Target, a helix-turn-helix protein from Pseudomonadota: MIKQFRDLQLQQMDALLKTWKATQLSVRPKSGWVRAIRESLGMSAAAFARRLGMTPAGVRKLESAEASDAITLASLRKLAQALDCELQYALVPRTSLVQQVKNRAETVARERLRPIAHSMALEDQAVQEPQNKLQLELAIKDLIEGSRRELW

Starting design, a 66-residue minibinder: DPDLDEFLRYARELAEVDRRNIARARRRAETEGEPGRRALRLVQDQAEENRRQNAQAARDYLRENQ

This is the structural model for those sequences.
Amino acid sequence: MIKQFRDLQLQQMDALLKTWKATQLSVRPKSGWVRAIRESLGMSAAAFARRLGMTPAGVRKLESAEASDAITLASLRKLAQALDCELQYALVPRTSLVQQVKNRAETVARERLRPIAHSMALEDQAVQEPQNKLQLELAIKDLIEGSRRELW
Amino acid sequence: DPDLDEFLRYARELAEVDRRNIARARRRAETEGEPGRRALRLVQDQAEENRRQNAQAARDYLRENQ
């Protein structure tokens, strides 16, 4: 995606994930959704296994795998469909995707601008600090406005 | 134009996601009262904003790359 569209794409992905987060009302049960829904329907593991063409032990193994985050998305989607349910999920940023880009640009810029340590006591931090701050801010801006491939 | 084509493909995919989210939120609005209606308003407003922004971005690109 070229620069002209890239900022819009990032902002729209952030907005999509923020709306996803705002519209969720509950967390996964400790035993997993598949088992909780199956039991709520009054469906035995054996009955569910027949609907899936599996053994009851195979069903219980997959339910346990969901509860421990070991199940594949493909298997989880198949189980959901057999319950007449739709699998929905997202990766929700801890902050935002925009903030992740900003933080990464700051880290890379600071690494590029870190002065070489000298054993001499002649460094004057008061004189250099305004210049270092401006150079950092310009480097951050360049990294954010560029291809962003250098961030990673 | 491969750059515009890539963007338009993205825009169509986002519009499809928005349509599915609206359909889901409408079902929730019918059964969940005010929380469902709030979710529907959020998803509808976002879908409209996305469509408007993407249409404007495409028009801006065409104007600048004539």

The site ran along the target's N-terminal helix, where hydrophobic F5, L8 and L16 lay among polar Q4, Q9 and Q12, and took in M1, I2 and Q88 on loops. The binder laid two helices against it, with F7, Y10 and Y61 as its main aromatic contacts. Nothing was measured in a lab, and all structures and outcomes were computed. Each mutant was compared with the template, the best design up to that point.

## Mutant 1

L to P at position 4, F to L at 7 and Q to D at 53 were predicted to impair binding. No reliable pose emerged. Binder F7 had covered target M1, F5 and L8, and binder Q53 had hydrogen-bonded to target Q12. Proline may also have disturbed the first helix.

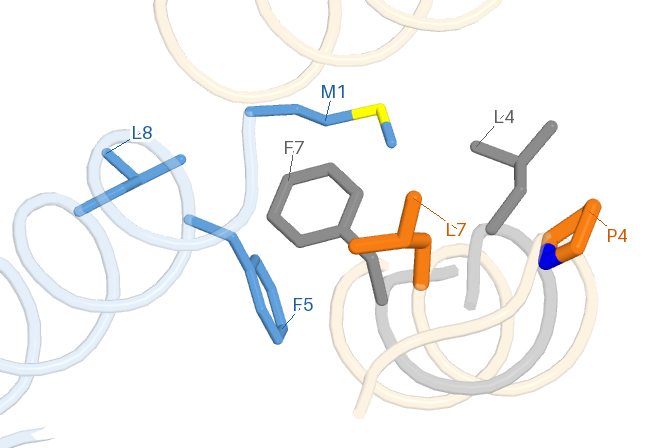
F to L at 7 and L to P at 4 near target M1, F5 and L8, with old side chains gray, new ones orange and the target blue. Dashes in these pictures mark polar contacts in a single prediction; the text goes by what most predictions agree on, which may be fewer bonds.

## Mutant 2

With Y to W at position 10, V to A at 43 and Q to M at 46, the modelled interaction got stronger. Binder W10 kept the hydrogen bond to target Q12 and traded M1 for M13, while binder M46 settled against target A15 and L16. Either new hydrophobic contact could have contributed. This became the template.

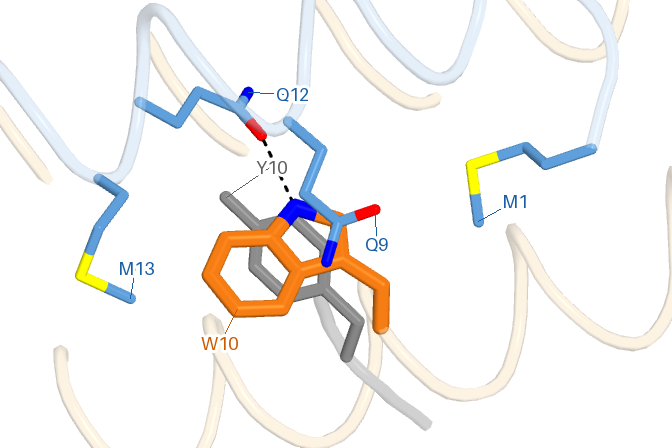
Y to W at 10, with target M1, Q9, Q12 and M13.

## Mutant 3

F to S at position 7 and N to G at 50 left predicted binding about level, and neither was kept. The serine lost target L8 but still met F5 and hydrogen-bonded to the backbone of I2, perhaps compensating for the missing ring.

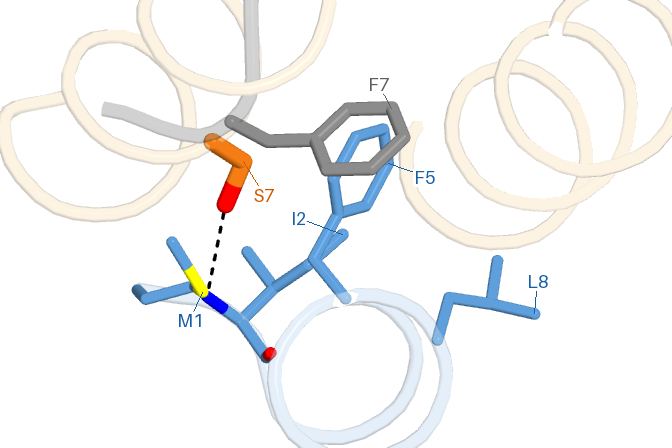
F to S at 7, with target M1, I2, F5 and L8.

## Mutant 4

F to V at position 7, R to S at 24 and D to N at 60 were expected to hurt. The complex could not be placed with confidence. Binder F7 had rested on target F5 and L8, and binder R24 on target Q88. Since serine had been tolerated at 7, size alone seemed an insufficient explanation.

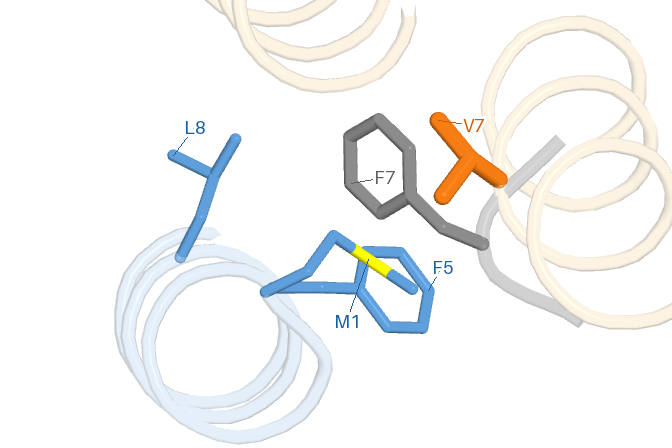
F to V at 7, with target M1, F5 and L8.

## Mutant 5

The modelled interaction weakened with W to Y at position 10, L to F at 14 and A to P at 23. No dependable pose remained. Tyrosine had been accommodated at the start, so likelier causes were a helix-breaking proline or a ring crowding target Q12 and L16, where binder L14 had sat.

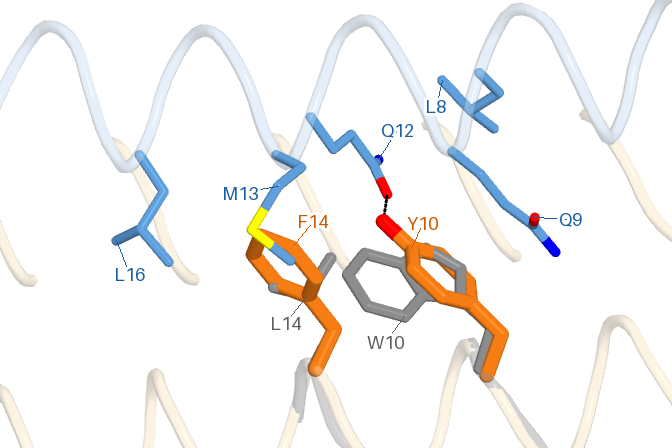
W to Y at 10 and L to F at 14, with target Q9, Q12, M13 and L16.

## Mutant 6

N to I at position 54, A to F at 57 and Y to W at 61 were predicted to impair binding severely. The pose became uncertain. Isoleucine could not reproduce binder N54's hydrogen bond to target Q12, and the larger rings may have overfilled the space beside target F5.

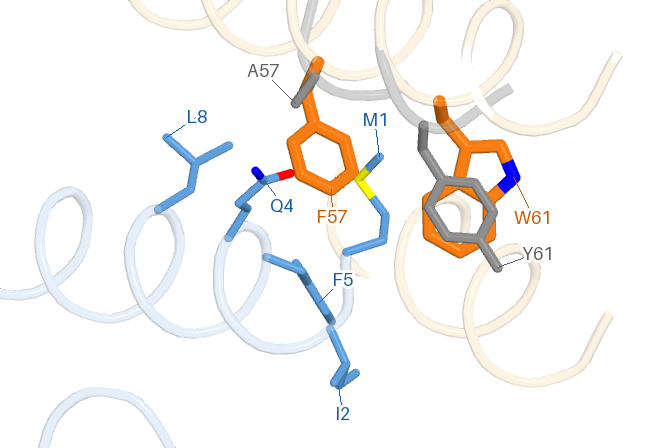
A to F at 57 and Y to W at 61, with target I2, Q4 and F5.

## Mutant 7

R to V at position 28 and L to Q at 42 were expected to help, and both entered the template. Neither new residue touched the target consistently, and binder M46 lost target L16, so the contacts did not explain the gain.

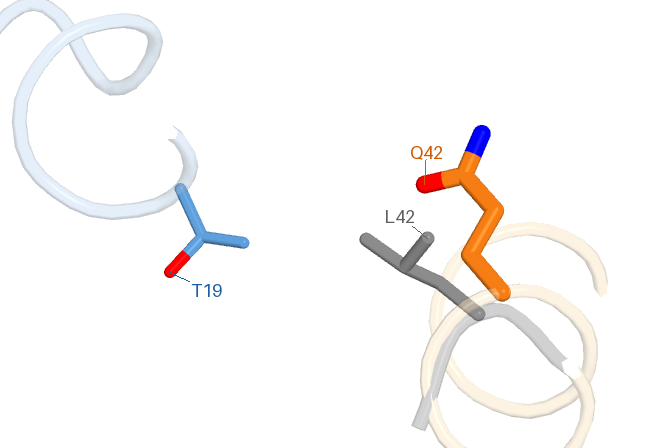
L to Q at 42, with target T19.

## Mutant 8

M to A at position 46 and L to R at 62 made little difference to the modelled interaction, and the template stayed. Binder M46's packing against target A15 disappeared, suggesting it was dispensable. Position 62 made no lasting contact either way.

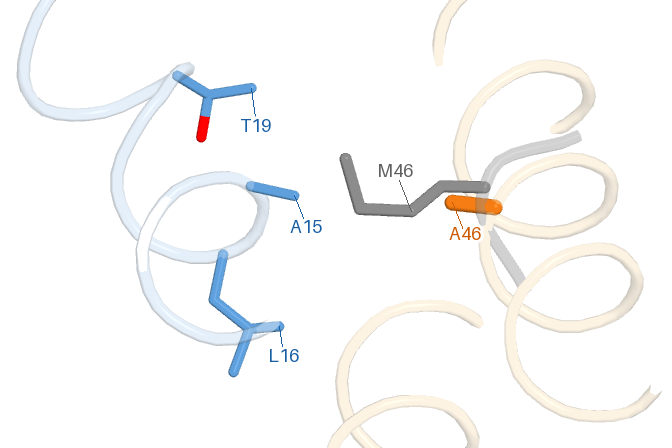
M to A at 46, with target A15, L16 and T19.

## Mutant 9

W to L at position 10, L to F at 14 and A to Y at 57 were expected to hurt badly. No credible pose was found. Leucine lacked the ring NH with which binder W10 could bond to target Q12, and rings at 14 and 57 again may have been too bulky.

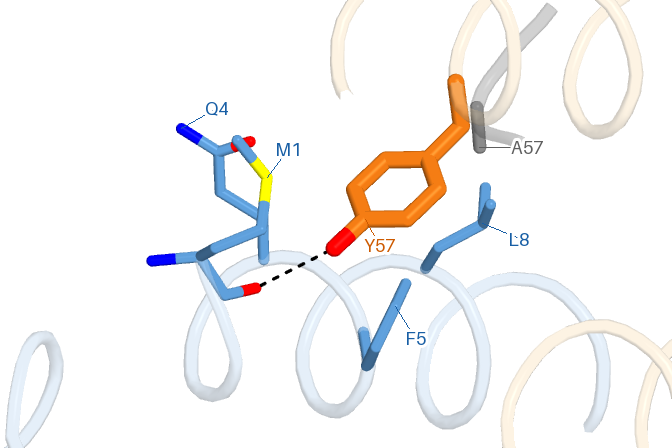
A to Y at 57, with target Q4, F5 and L8.

## Mutant 10

L to K at position 14, A to V at 58 and D to N at 60 weakened the modelled interaction. The lysine lost target L16, a poor partner for a charged group, and binder W10 lost both target M13 and its bond to Q12. A new hydrogen bond from binder N60 to target Q4 apparently could not compensate.

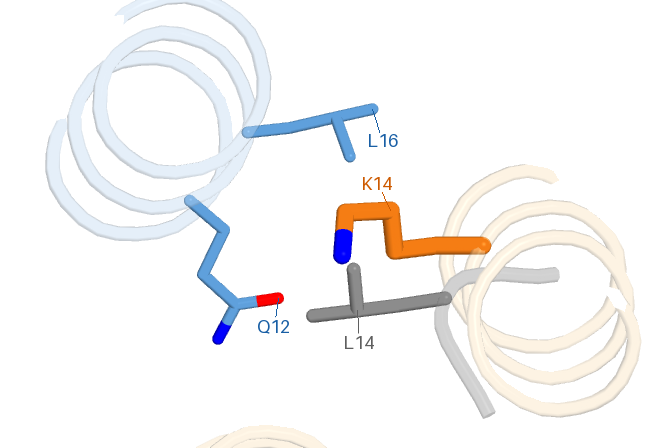
L to K at 14, with target Q12 and L16.

## Mutant 11

L to V at position 14, R to Y at 27 and E to K at 49 were predicted to improve binding. Valine kept target Q12 and L16, binder W10 reached target M1, and binder N21 bonded to the backbone of target L16. The smaller side chain may have allowed closer seating, offsetting losses that included binder R27's salt bridge to target E86. All three swaps were carried forward.

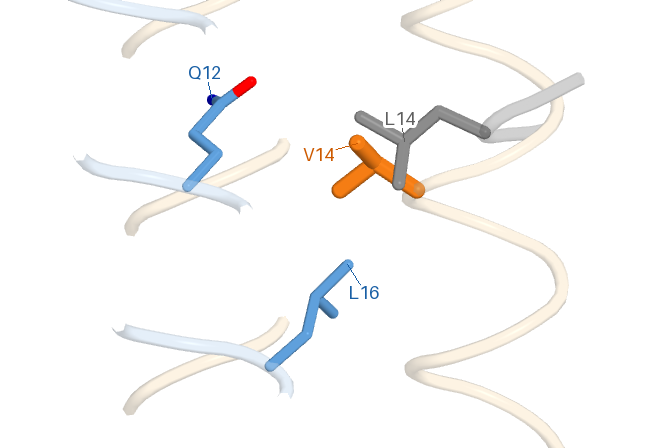
L to V at 14, with target Q12 and L16.

## Mutant 12

The modelled interaction got much weaker with D to F at position 3, F to W at 7 and E to I at 64. Both new rings packed against the target, but binder E6 and W10 lost target M1, and isoleucine gave up the hydrogen bond to target Q4. Added bulk seemed a poor substitute for those contacts.

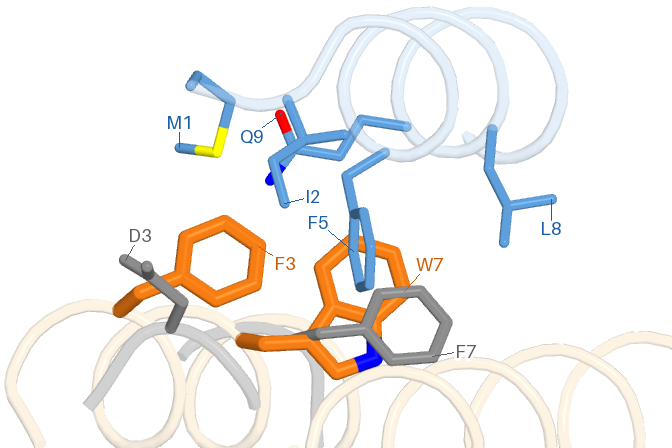
F to W at 7 and D to F at 3, with target M1, I2, F5, L8 and Q9.

## Mutant 13

E to A at position 13, I to V at 22, M to A at 46 and N to S at 54 were expected to help. Binder S54 kept the hydrogen bond to target Q12, and the backbone of binder N50 added another. Binder R20 formed a salt bridge with target E86, and binder R24 bonded to target T23. Shorter side chains perhaps let the helices settle, though no single swap could be credited. This became the template.

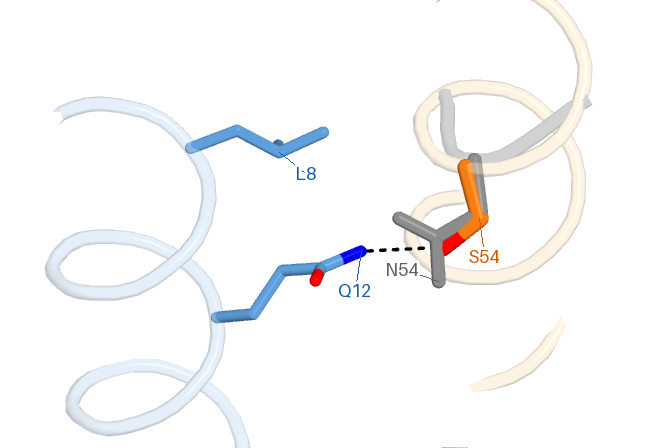
N to S at 54, with target L8 and Q12.

## Mutant 14

V to M at position 17, Q to L at 53 and Y to S at 61 were predicted to impair binding sharply. Methionine still met target L16, but leucine only grazed target L8. Serine touched target M1 in place of the I2, Q4 and F5 that tyrosine had covered, plausibly the main loss.

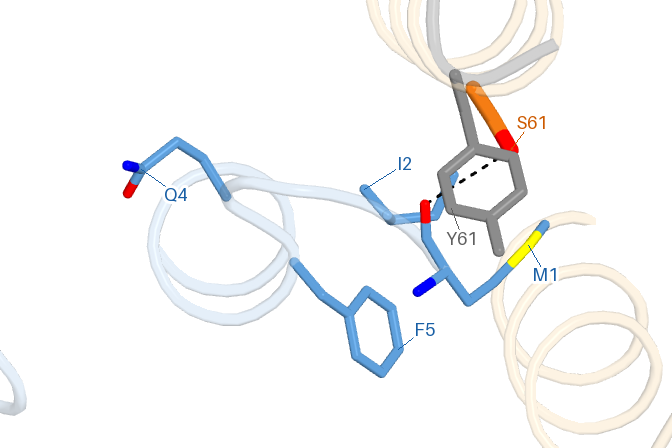
Y to S at 61, with target M1, I2, Q4 and F5.

## Mutant 15

W to Y at position 10, N to L at 50 and S to M at 54 made the modelled interaction far weaker. No trustworthy pose resulted. All three original residues had hydrogen-bonded to target Q12, and two hydrophobic replacements probably suited its amide poorly.

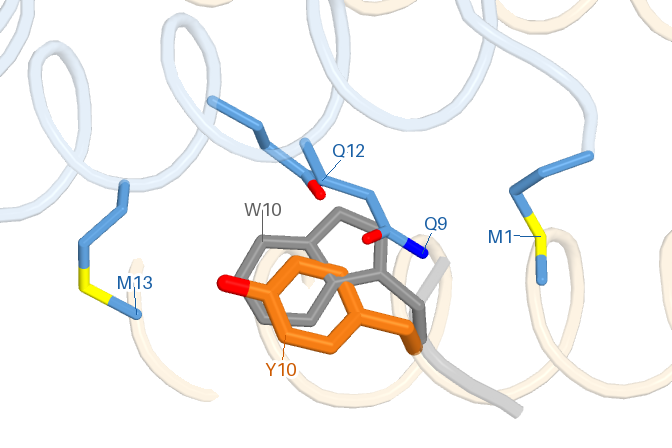
W to Y at 10, with target M1, Q9, Q12 and M13.

## Mutant 16

V to Y at position 14 and N to Y at 50 were expected to hurt considerably. Binder Y14 shifted from target Q12 to M13, position 50 lost its backbone bond to target Q12, and several contacts with target M1 vanished. The two rings may have pushed the binder out of register.

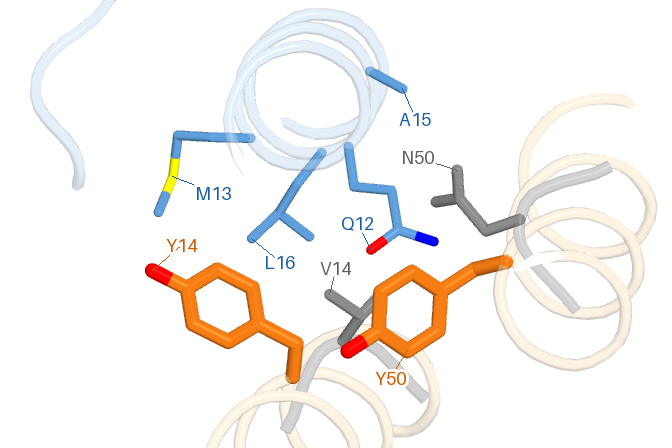
V to Y at 14 and N to Y at 50, with target Q12, M13 and L16.

## Mutant 17

D to E at position 3, E to T at 6, A to T at 25 and E to R at 64 were predicted to impair binding greatly. Binder E3 bonded to the backbone of target M1 and I2, T25 met target T23, and R64 kept the bond to target Q4. However, binder T6, F7 and W10 largely lost target M1, which may have mattered more.

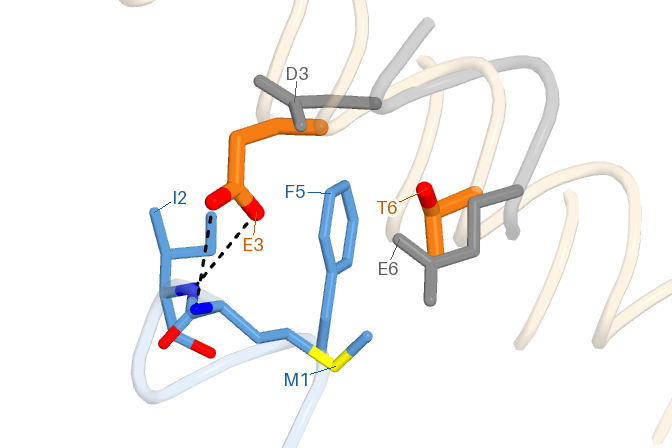
D to E at 3 and E to T at 6, with target M1, I2 and F5.

## The resulting design

Mutant 13 was the best overall, with a confidently modelled interface and far better predicted binding than the start: DPDLDEFLRWARAVAEVDRRNVARARYVAETEGEPGRRALRQAQDAAEKNRRQSAQAARDYLRENQ

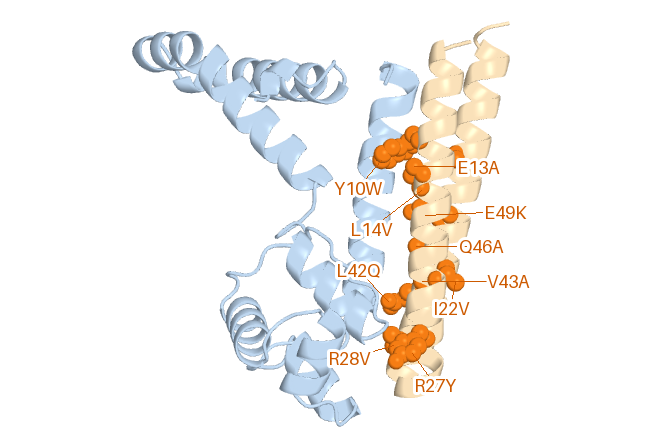
The final complex, with the target pale blue, the binder pale orange and side chains that differ from the start as orange spheres.

Because swaps came in groups, these preferences remained inferences. The predictions favored hydrogen-bonding partners around target Q12, supplied by binder W10, S54 and the backbone of N50. Near target L16 they favored compact hydrophobic residues, valine at binder positions 14 and 17.

At the target's N-terminus, they favored binder Y61 across target I2, Q4 and F5, a small A57 against F5, and F7 over M1, F5 and L8, although serine was tolerated at 7. Hydrogen bonds from binder E6 to target M1 and from binder E64 to target Q4 completed that end. At the other, binder R20 paired with target E86, and binder R24 bonded to target T23 and Q88.

The predictions argued against rings at binder positions 14, 50 and 57, lysine at 14, hydrophobic residues at 54, proline within the first helix, and swaps that loosened the hold on target M1.